Substitutions in a minibinder designed against a very short patch repair endonuclease

The target was a very short patch repair endonuclease from Verrucomicrobiota, or possibly one domain of it. Enzymes of this family nick DNA at T:G mismatches.

Target sequence: MTDVFTKEKRSWVMSRIRGKDTKPEMLVRSILHSLGYRFTVNAQNNKRLPGKPDIVLPKWKTLVFVHGCFWHAHEGCAAFRLPKTRTEWWREKLGKNQVRDKANVHDLRKQGWNVVVVWECELSNVAKIEALTARLPYLIERRSMEYHFAAEEDVEYGLA

Starting binder, 72 residues: SEEDKVIRAATDVRDAGYVALARGPRLYRRVRRGAAGDSDPQEFVAGLRNLIRAQIRLIEVIEAYLEEKAEQ

The site was largely helical. The binder's first helix lay across charged and nonpolar side chains between target Glu122 and Phe149 and reached a loop at target Gly76 and Ala78. All structures and outcomes were computed, and none was confirmed by experiment. Each mutant was made from, and compared with, the current lead, initially the starting binder.

Mutant 1. Y18H and S39A changed binder Tyr18, which rested against target Ala134, Arg135 and Tyr138, and Ser39, a loop residue without stable contact. The mutant was a far poorer predicted binder. No reliable pose emerged. The smaller, more polar histidine may have covered the patch badly, although the two effects were not separated.

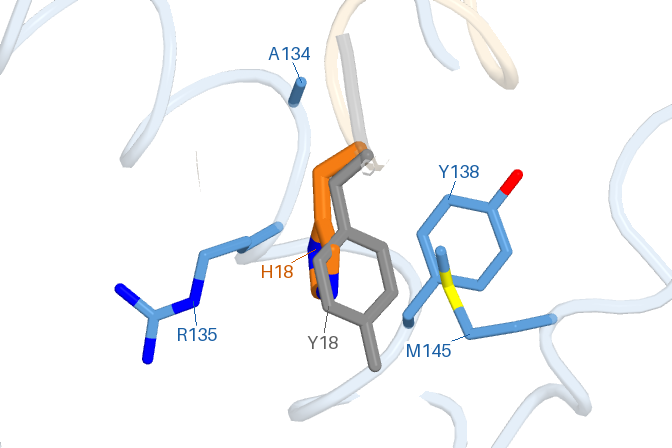
Y18H near target Ala134, Arg135, Tyr138 and Met145, with the old side chain gray, the new one orange and target residues blue. The close-ups each come from a single predicted structure, whose polar contacts are dashed; the discussion ignores those that don't recur across predictions.

Mutant 2. D15P and E43W replaced binder Asp15, which formed a salt bridge with target Lys128 and touched Ala131, and Glu43, which lay near the like-charged target Asp3. The calculation strongly disfavored the pair. The binder could not be placed with confidence. Proline removes the charge and tends to disrupt helices, a plausible cause, but the bulky tryptophan may have contributed.

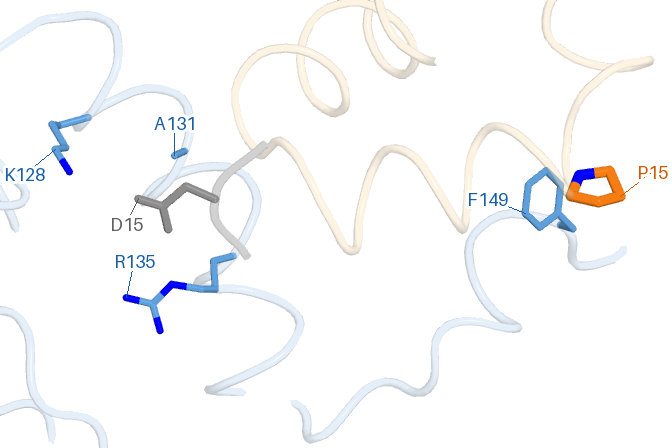
D15P, overlaid on the earlier pose, with target Lys128, Ala131 and Arg135.

Mutant 3. Q42E added a negative charge in the second helix, where binder Gln42 had no lasting target contact. Performance in silico was essentially unchanged, and the current lead was retained. Glu42 also stayed clear of the target, while binder Tyr28 gained a contact with target Glu156.

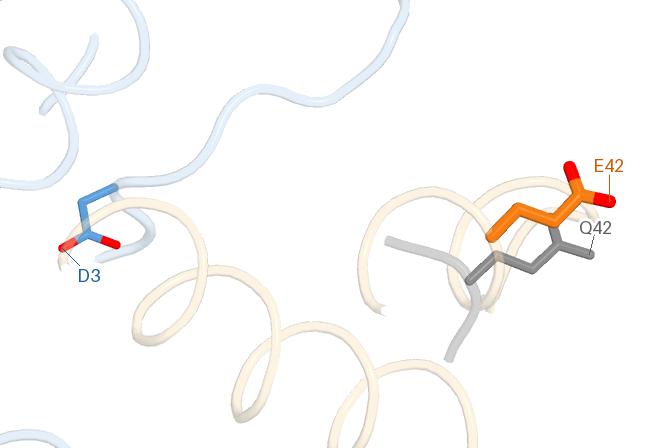
Q42E with target Asp3.

Mutant 4. I59L exchanged binder Ile59, a second-helix residue then off the interface, for its isomer. The calculation showed no preference, so the substitution was not kept. Leu59 likewise made no stable contact, though the pose shifted and binder Glu43 paired with target Arg10.

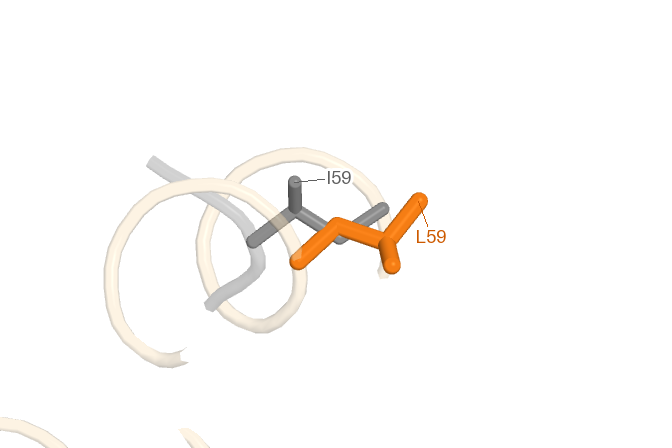
I59L, with no target residue near enough to draw.

Mutant 5. P25Q and G34R altered the first helix, where binder Pro25 lay against target Phe149 and Gly34 had no persistent contact. The modelled interface improved, and the mutant became the current lead. Gln25 kept the Phe149 contact and both touched and hydrogen-bonded to target His148, whereas Arg34 engaged nothing. Replacing proline and glycine may also have steadied the helix; neither substitution was tested alone.

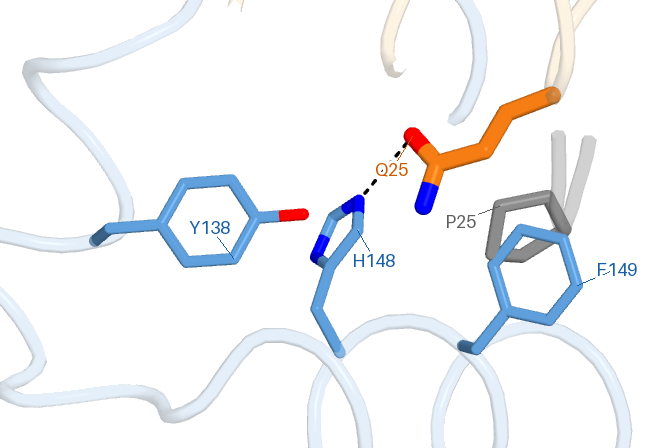
P25Q with target Tyr138, His148 and Phe149.

Mutant 6. D4Q and D15L replaced binder Asp4, which grazed target Gly76, and Asp15, the partner of target Lys128 and Ala131. This mutant underperformed severely in silico. It had no dependable pose. Leucine suits helices, so the lost carboxylate offered a common explanation for this result and mutant 2, although both carried a second substitution.

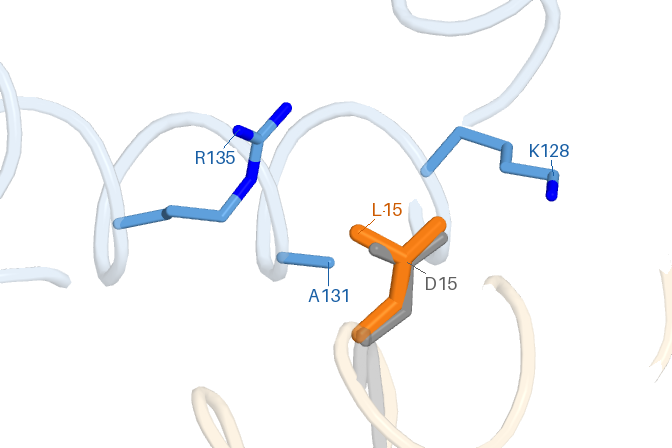
D15L, overlaid on the earlier pose, with target Lys128, Ala131 and Arg135.

Mutant 7. R33G removed the side chain of binder Arg33, which formed a salt bridge with target Glu156. The mutant was about as good a predicted binder as the current lead, which stayed. Gly33 made no contact, and binder Gln25 lost its packing with target Phe149. The bridge appeared dispensable, as solvent-exposed ion pairs often are.

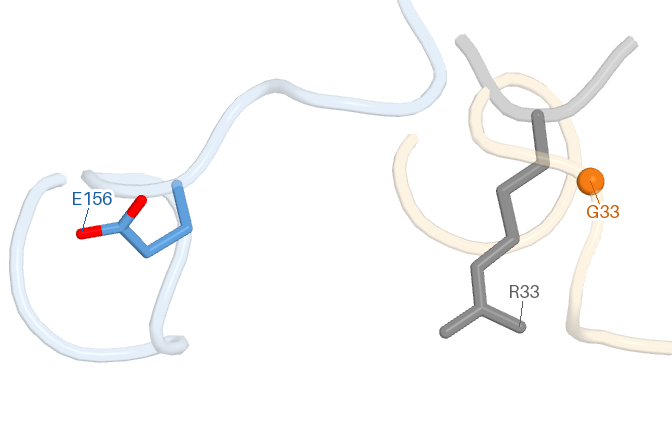
R33G with target Glu156.

Mutant 8. A64G trimmed binder Ala64, a second-helix residue with no steady hold on the target. The modelled interface neither improved nor deteriorated appreciably, and alanine was kept. Gly64 remained out of contact. Binder Arg32 lost a salt bridge to target Glu156, again suggesting that pairing with this glutamate mattered little.

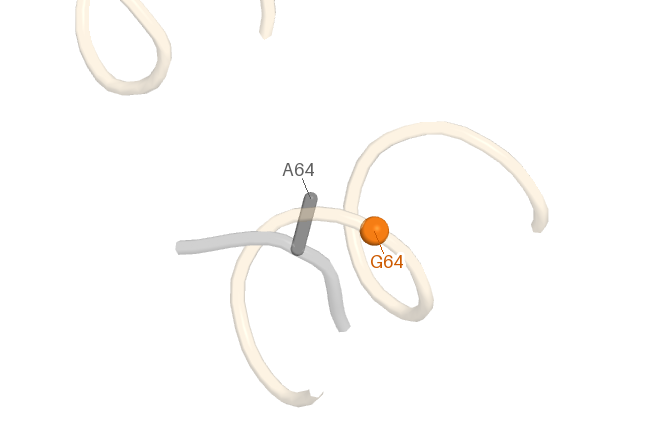
A64G, with no target residue in range.

Mutant 9. D4N and V31L changed binder Asp4, which only brushed target Gly76, and Val31, which lay off the interface. The calculation favored the mutant, making it the current lead. Asn4 settled more closely against Gly76, Leu31 made no contact, and binder Arg29 gained a salt bridge to target Asp3. A neutral amide may have suited the loop, or leucine the helix; their shares were unresolved.

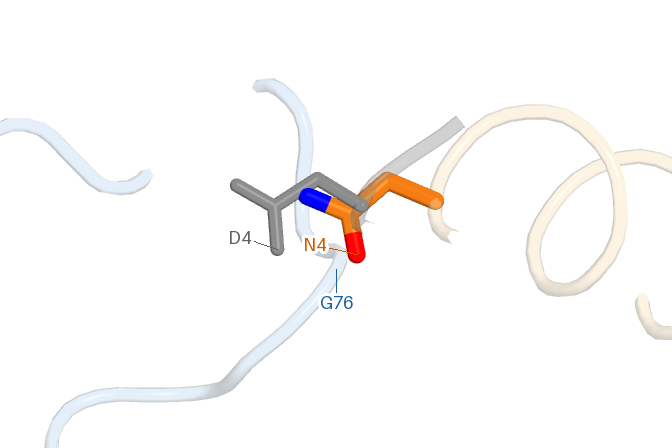
D4N with target Gly76.

Mutant 10. Y18S and R23Y replaced binder Tyr18, on target Ala134, Arg135 and Tyr138, and Arg23, which paired with target Glu130 close to the like-charged Arg10. A much poorer predicted binder resulted. Its position on the target was uncertain. As in mutant 1, a smaller residue at position 18 probably left the patch uncovered, though losing the Glu130 bridge could also have mattered.

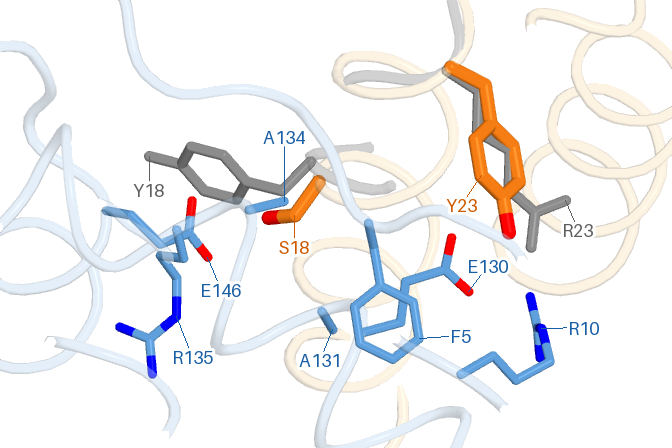
Y18S and R23Y, overlaid on the earlier pose, with target residues including Arg10, Glu130, Ala134 and Arg135.

Mutant 11. R14K and E43L changed binder Arg14, which bridged to target Glu122 and lay against Arg135, and Glu43, which skimmed target Lys7. The pair was heavily disfavored by the calculation. No trustworthy pose was found. Lysine keeps the charge but lacks the flat guanidinium group that can stack on another arginine while bonding to a carboxylate. However, Glu43 was also replaced in mutant 2, so its loss remained an alternative explanation.

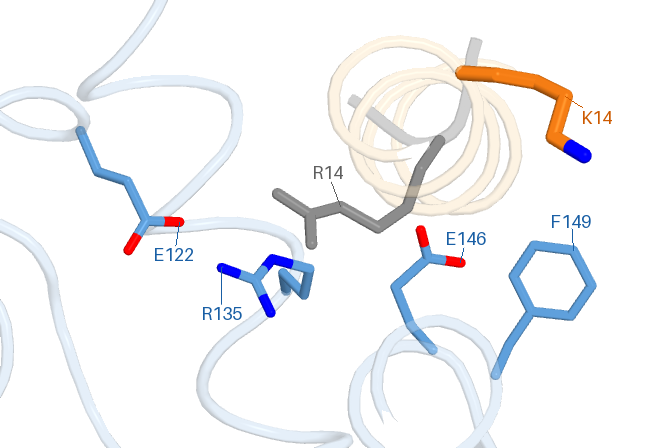
R14K, overlaid on the earlier pose, with target Glu122 and Arg135.

Mutant 12. R8H replaced binder Arg8, which lightly touched target Gly76 and Ala78. The mutant underperformed in silico and was set aside. His8 formed a hydrogen bond to the Gly76 backbone, but binder Arg29 lost its bridge to target Asp3. The new bond apparently did not compensate for that loss or for arginine's reach and charge.

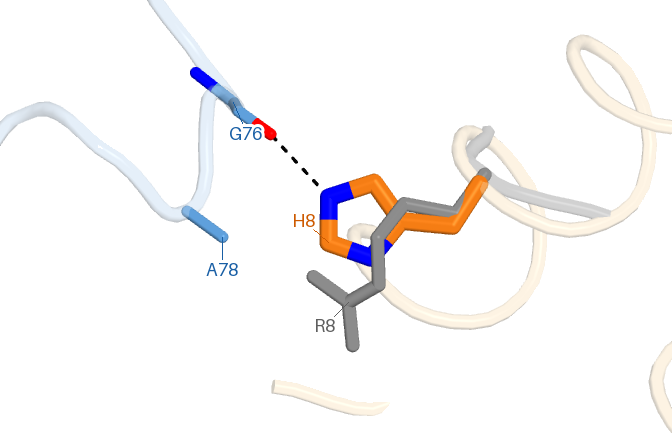
R8H with target Gly76 and Ala78, the old binder overlaid on the new pose.

Mutant 13. E68R reversed the charge of binder Glu68, which sat late in the second helix without stable target contact. This was a better predicted binder and became the current lead. Arg68 made no contact either, but the pose shifted: binder Tyr28 and Arg32 met target Glu153, and binder Arg49 met target Phe149. The benefit seemed indirect, perhaps because a more positive binder suited this acidic target helix.

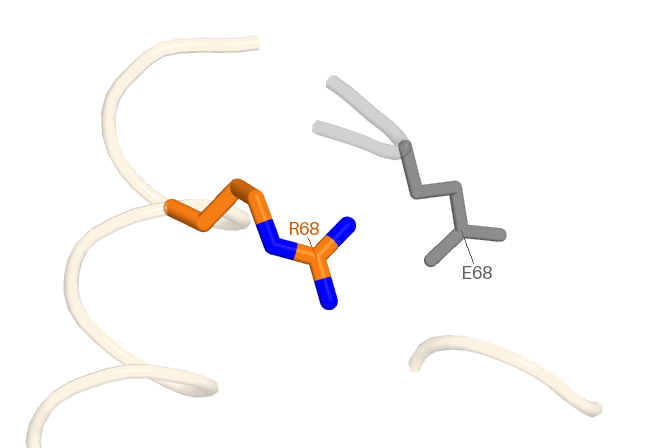
E68R, the old binder overlaid on the new pose, with no target residue in range.

Mutant 14. V6I and I59L altered binder Val6, which was off the interface, and Ile59, which now rested on target Met145. The modelled interface deteriorated sharply. Neither new residue held a contact, the pose moved, and binder Arg26 paired with target Asp3. Binder Tyr18 lost target Met145, while binder Tyr28 lost target Phe149 and its hydrogen bond to Glu153. Isoleucine's branching may have mattered once position 59 touched the target, unlike in mutant 4, though V6I was also present.

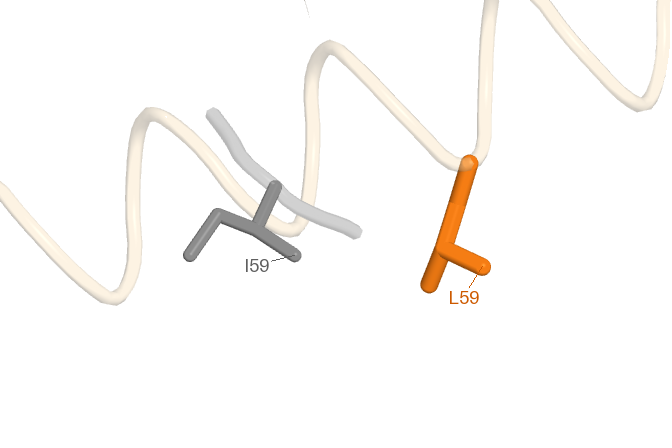
I59L, the old binder overlaid on the new pose, with no target residue close enough to show.

Mutant 15. Q42E and F44L changed binder Gln42 and Phe44, neither in regular contact with the target. In silico the mutant roughly matched the current lead and did not replace it. Both positions stayed off the interface, which probably explained their tolerance, while binder Arg53 and Ile56 gained contacts with target Glu146 and Phe149, respectively.

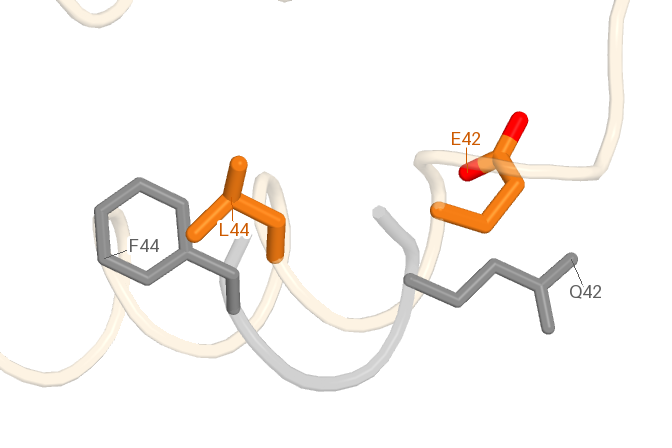
Q42E and F44L, with no target residue nearby.

Mutant 16. N50D placed a carboxylate at binder Asn50, a second-helix residue lacking steady contact. The calculation disfavored it by a wide margin. Asp50 did not engage the target, and binder Arg32 lost its contact with target Glu153. These contacts hardly explained so large an effect; repulsion from the acidic target helix was one possibility.

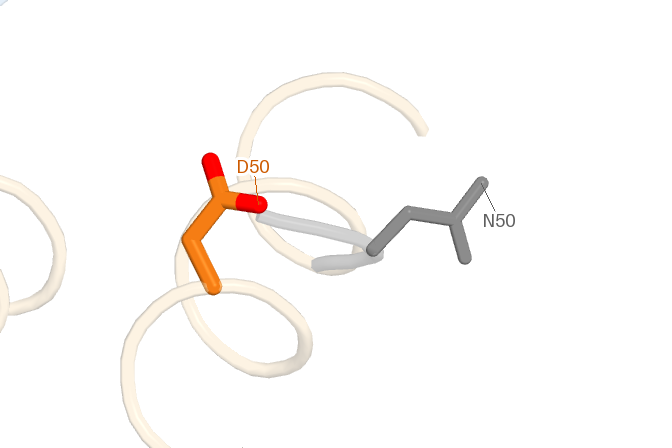
N50D, the old binder overlaid on the new pose, with no target residue in range.

Mutant 17. L21A shortened binder Leu21, which only grazed target Tyr138 and Met145. The modelled interface deteriorated greatly. Ala21 reached neither residue, and the pose shifted, bringing binder Arg26 and Asp38 to target Asp3 and Thr6, and binder Glu43 near the like-charged target Glu130. Binder Tyr18 and Tyr28 lost the same contacts as in mutant 14, suggesting that leucine's bulk supported the surrounding packing.

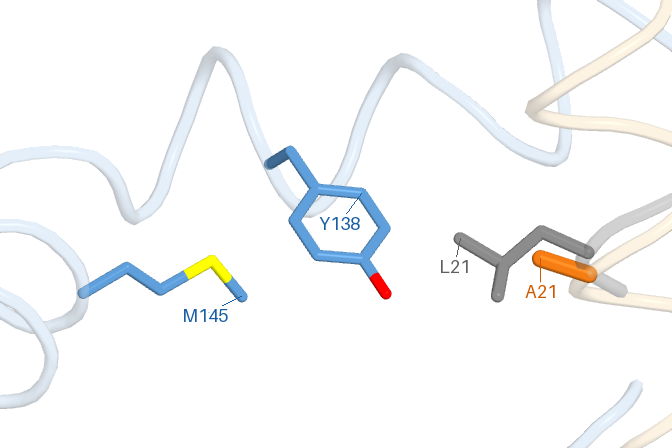
L21A with target Tyr138 and Met145.

Mutant 18. V6I alone enlarged binder Val6, which had no stable contact. The calculation was indifferent, and valine was retained. Ile6 stayed off the target, and binder Tyr28 lost its packing with target Glu153. The large drop in mutant 14 therefore pointed to I59L, alone or in combination with V6I.

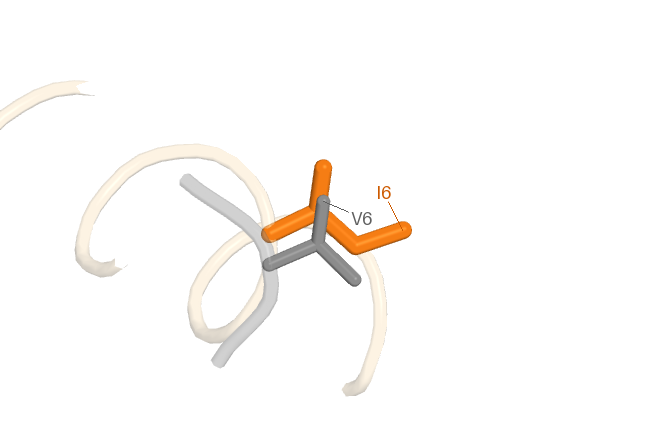
V6I, with no target residue near enough to draw.

The best design was mutant 13, carrying D4N, P25Q, V31L, G34R and E68R. It was a far better predicted binder than the starting design, with a confidently modelled interface.

Final sequence: SEENKVIRAATDVRDAGYVALARGQRLYRRLRRRAAGDSDPQEFVAGLRNLIRAQIRLIEVIEAYLERKAEQ

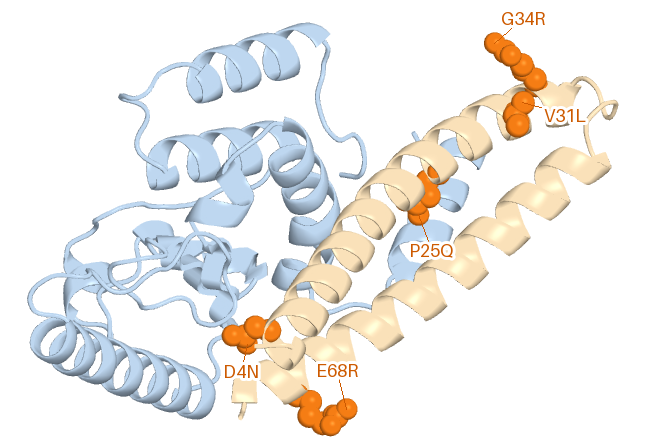
The final complex, with the target pale blue, the binder pale orange and side chains that differ from the start as orange spheres.

The predictions favored bulky, well-fitted side chains on the target patch formed by Ala134, Arg135, Tyr138 and Met145: an aromatic residue at binder position 18, leucine at 21 and isoleucine at 59. Beside it, the favored designs kept binder Arg14, Asp15 and Arg23 paired with target Glu122, Lys128 and Glu130, respectively. The evidence for these three and for Tyr18 came only from double mutants.

Farther along, target Phe149 was covered by binder Gln25, Tyr28, Arg49 and Ile52. Positive side chains appeared to suit the surrounding acidic residues, with binder Arg32 and Arg49 bridging to target Glu153, Arg53 to Glu146, and Arg29 to Glu152 and Asp3, although the bridge to Glu156 was expendable. At the target's Gly76 loop, arginine was preferred to histidine at binder position 8, and Asn4 was part of a favored pair.

The calculations argued against shrinking binder residues 18 or 21, reshaping residue 59 once it met target Met145, disturbing the charged pairs beside the patch, and placing aspartate at binder position 50, even though that position lay off the modelled interface.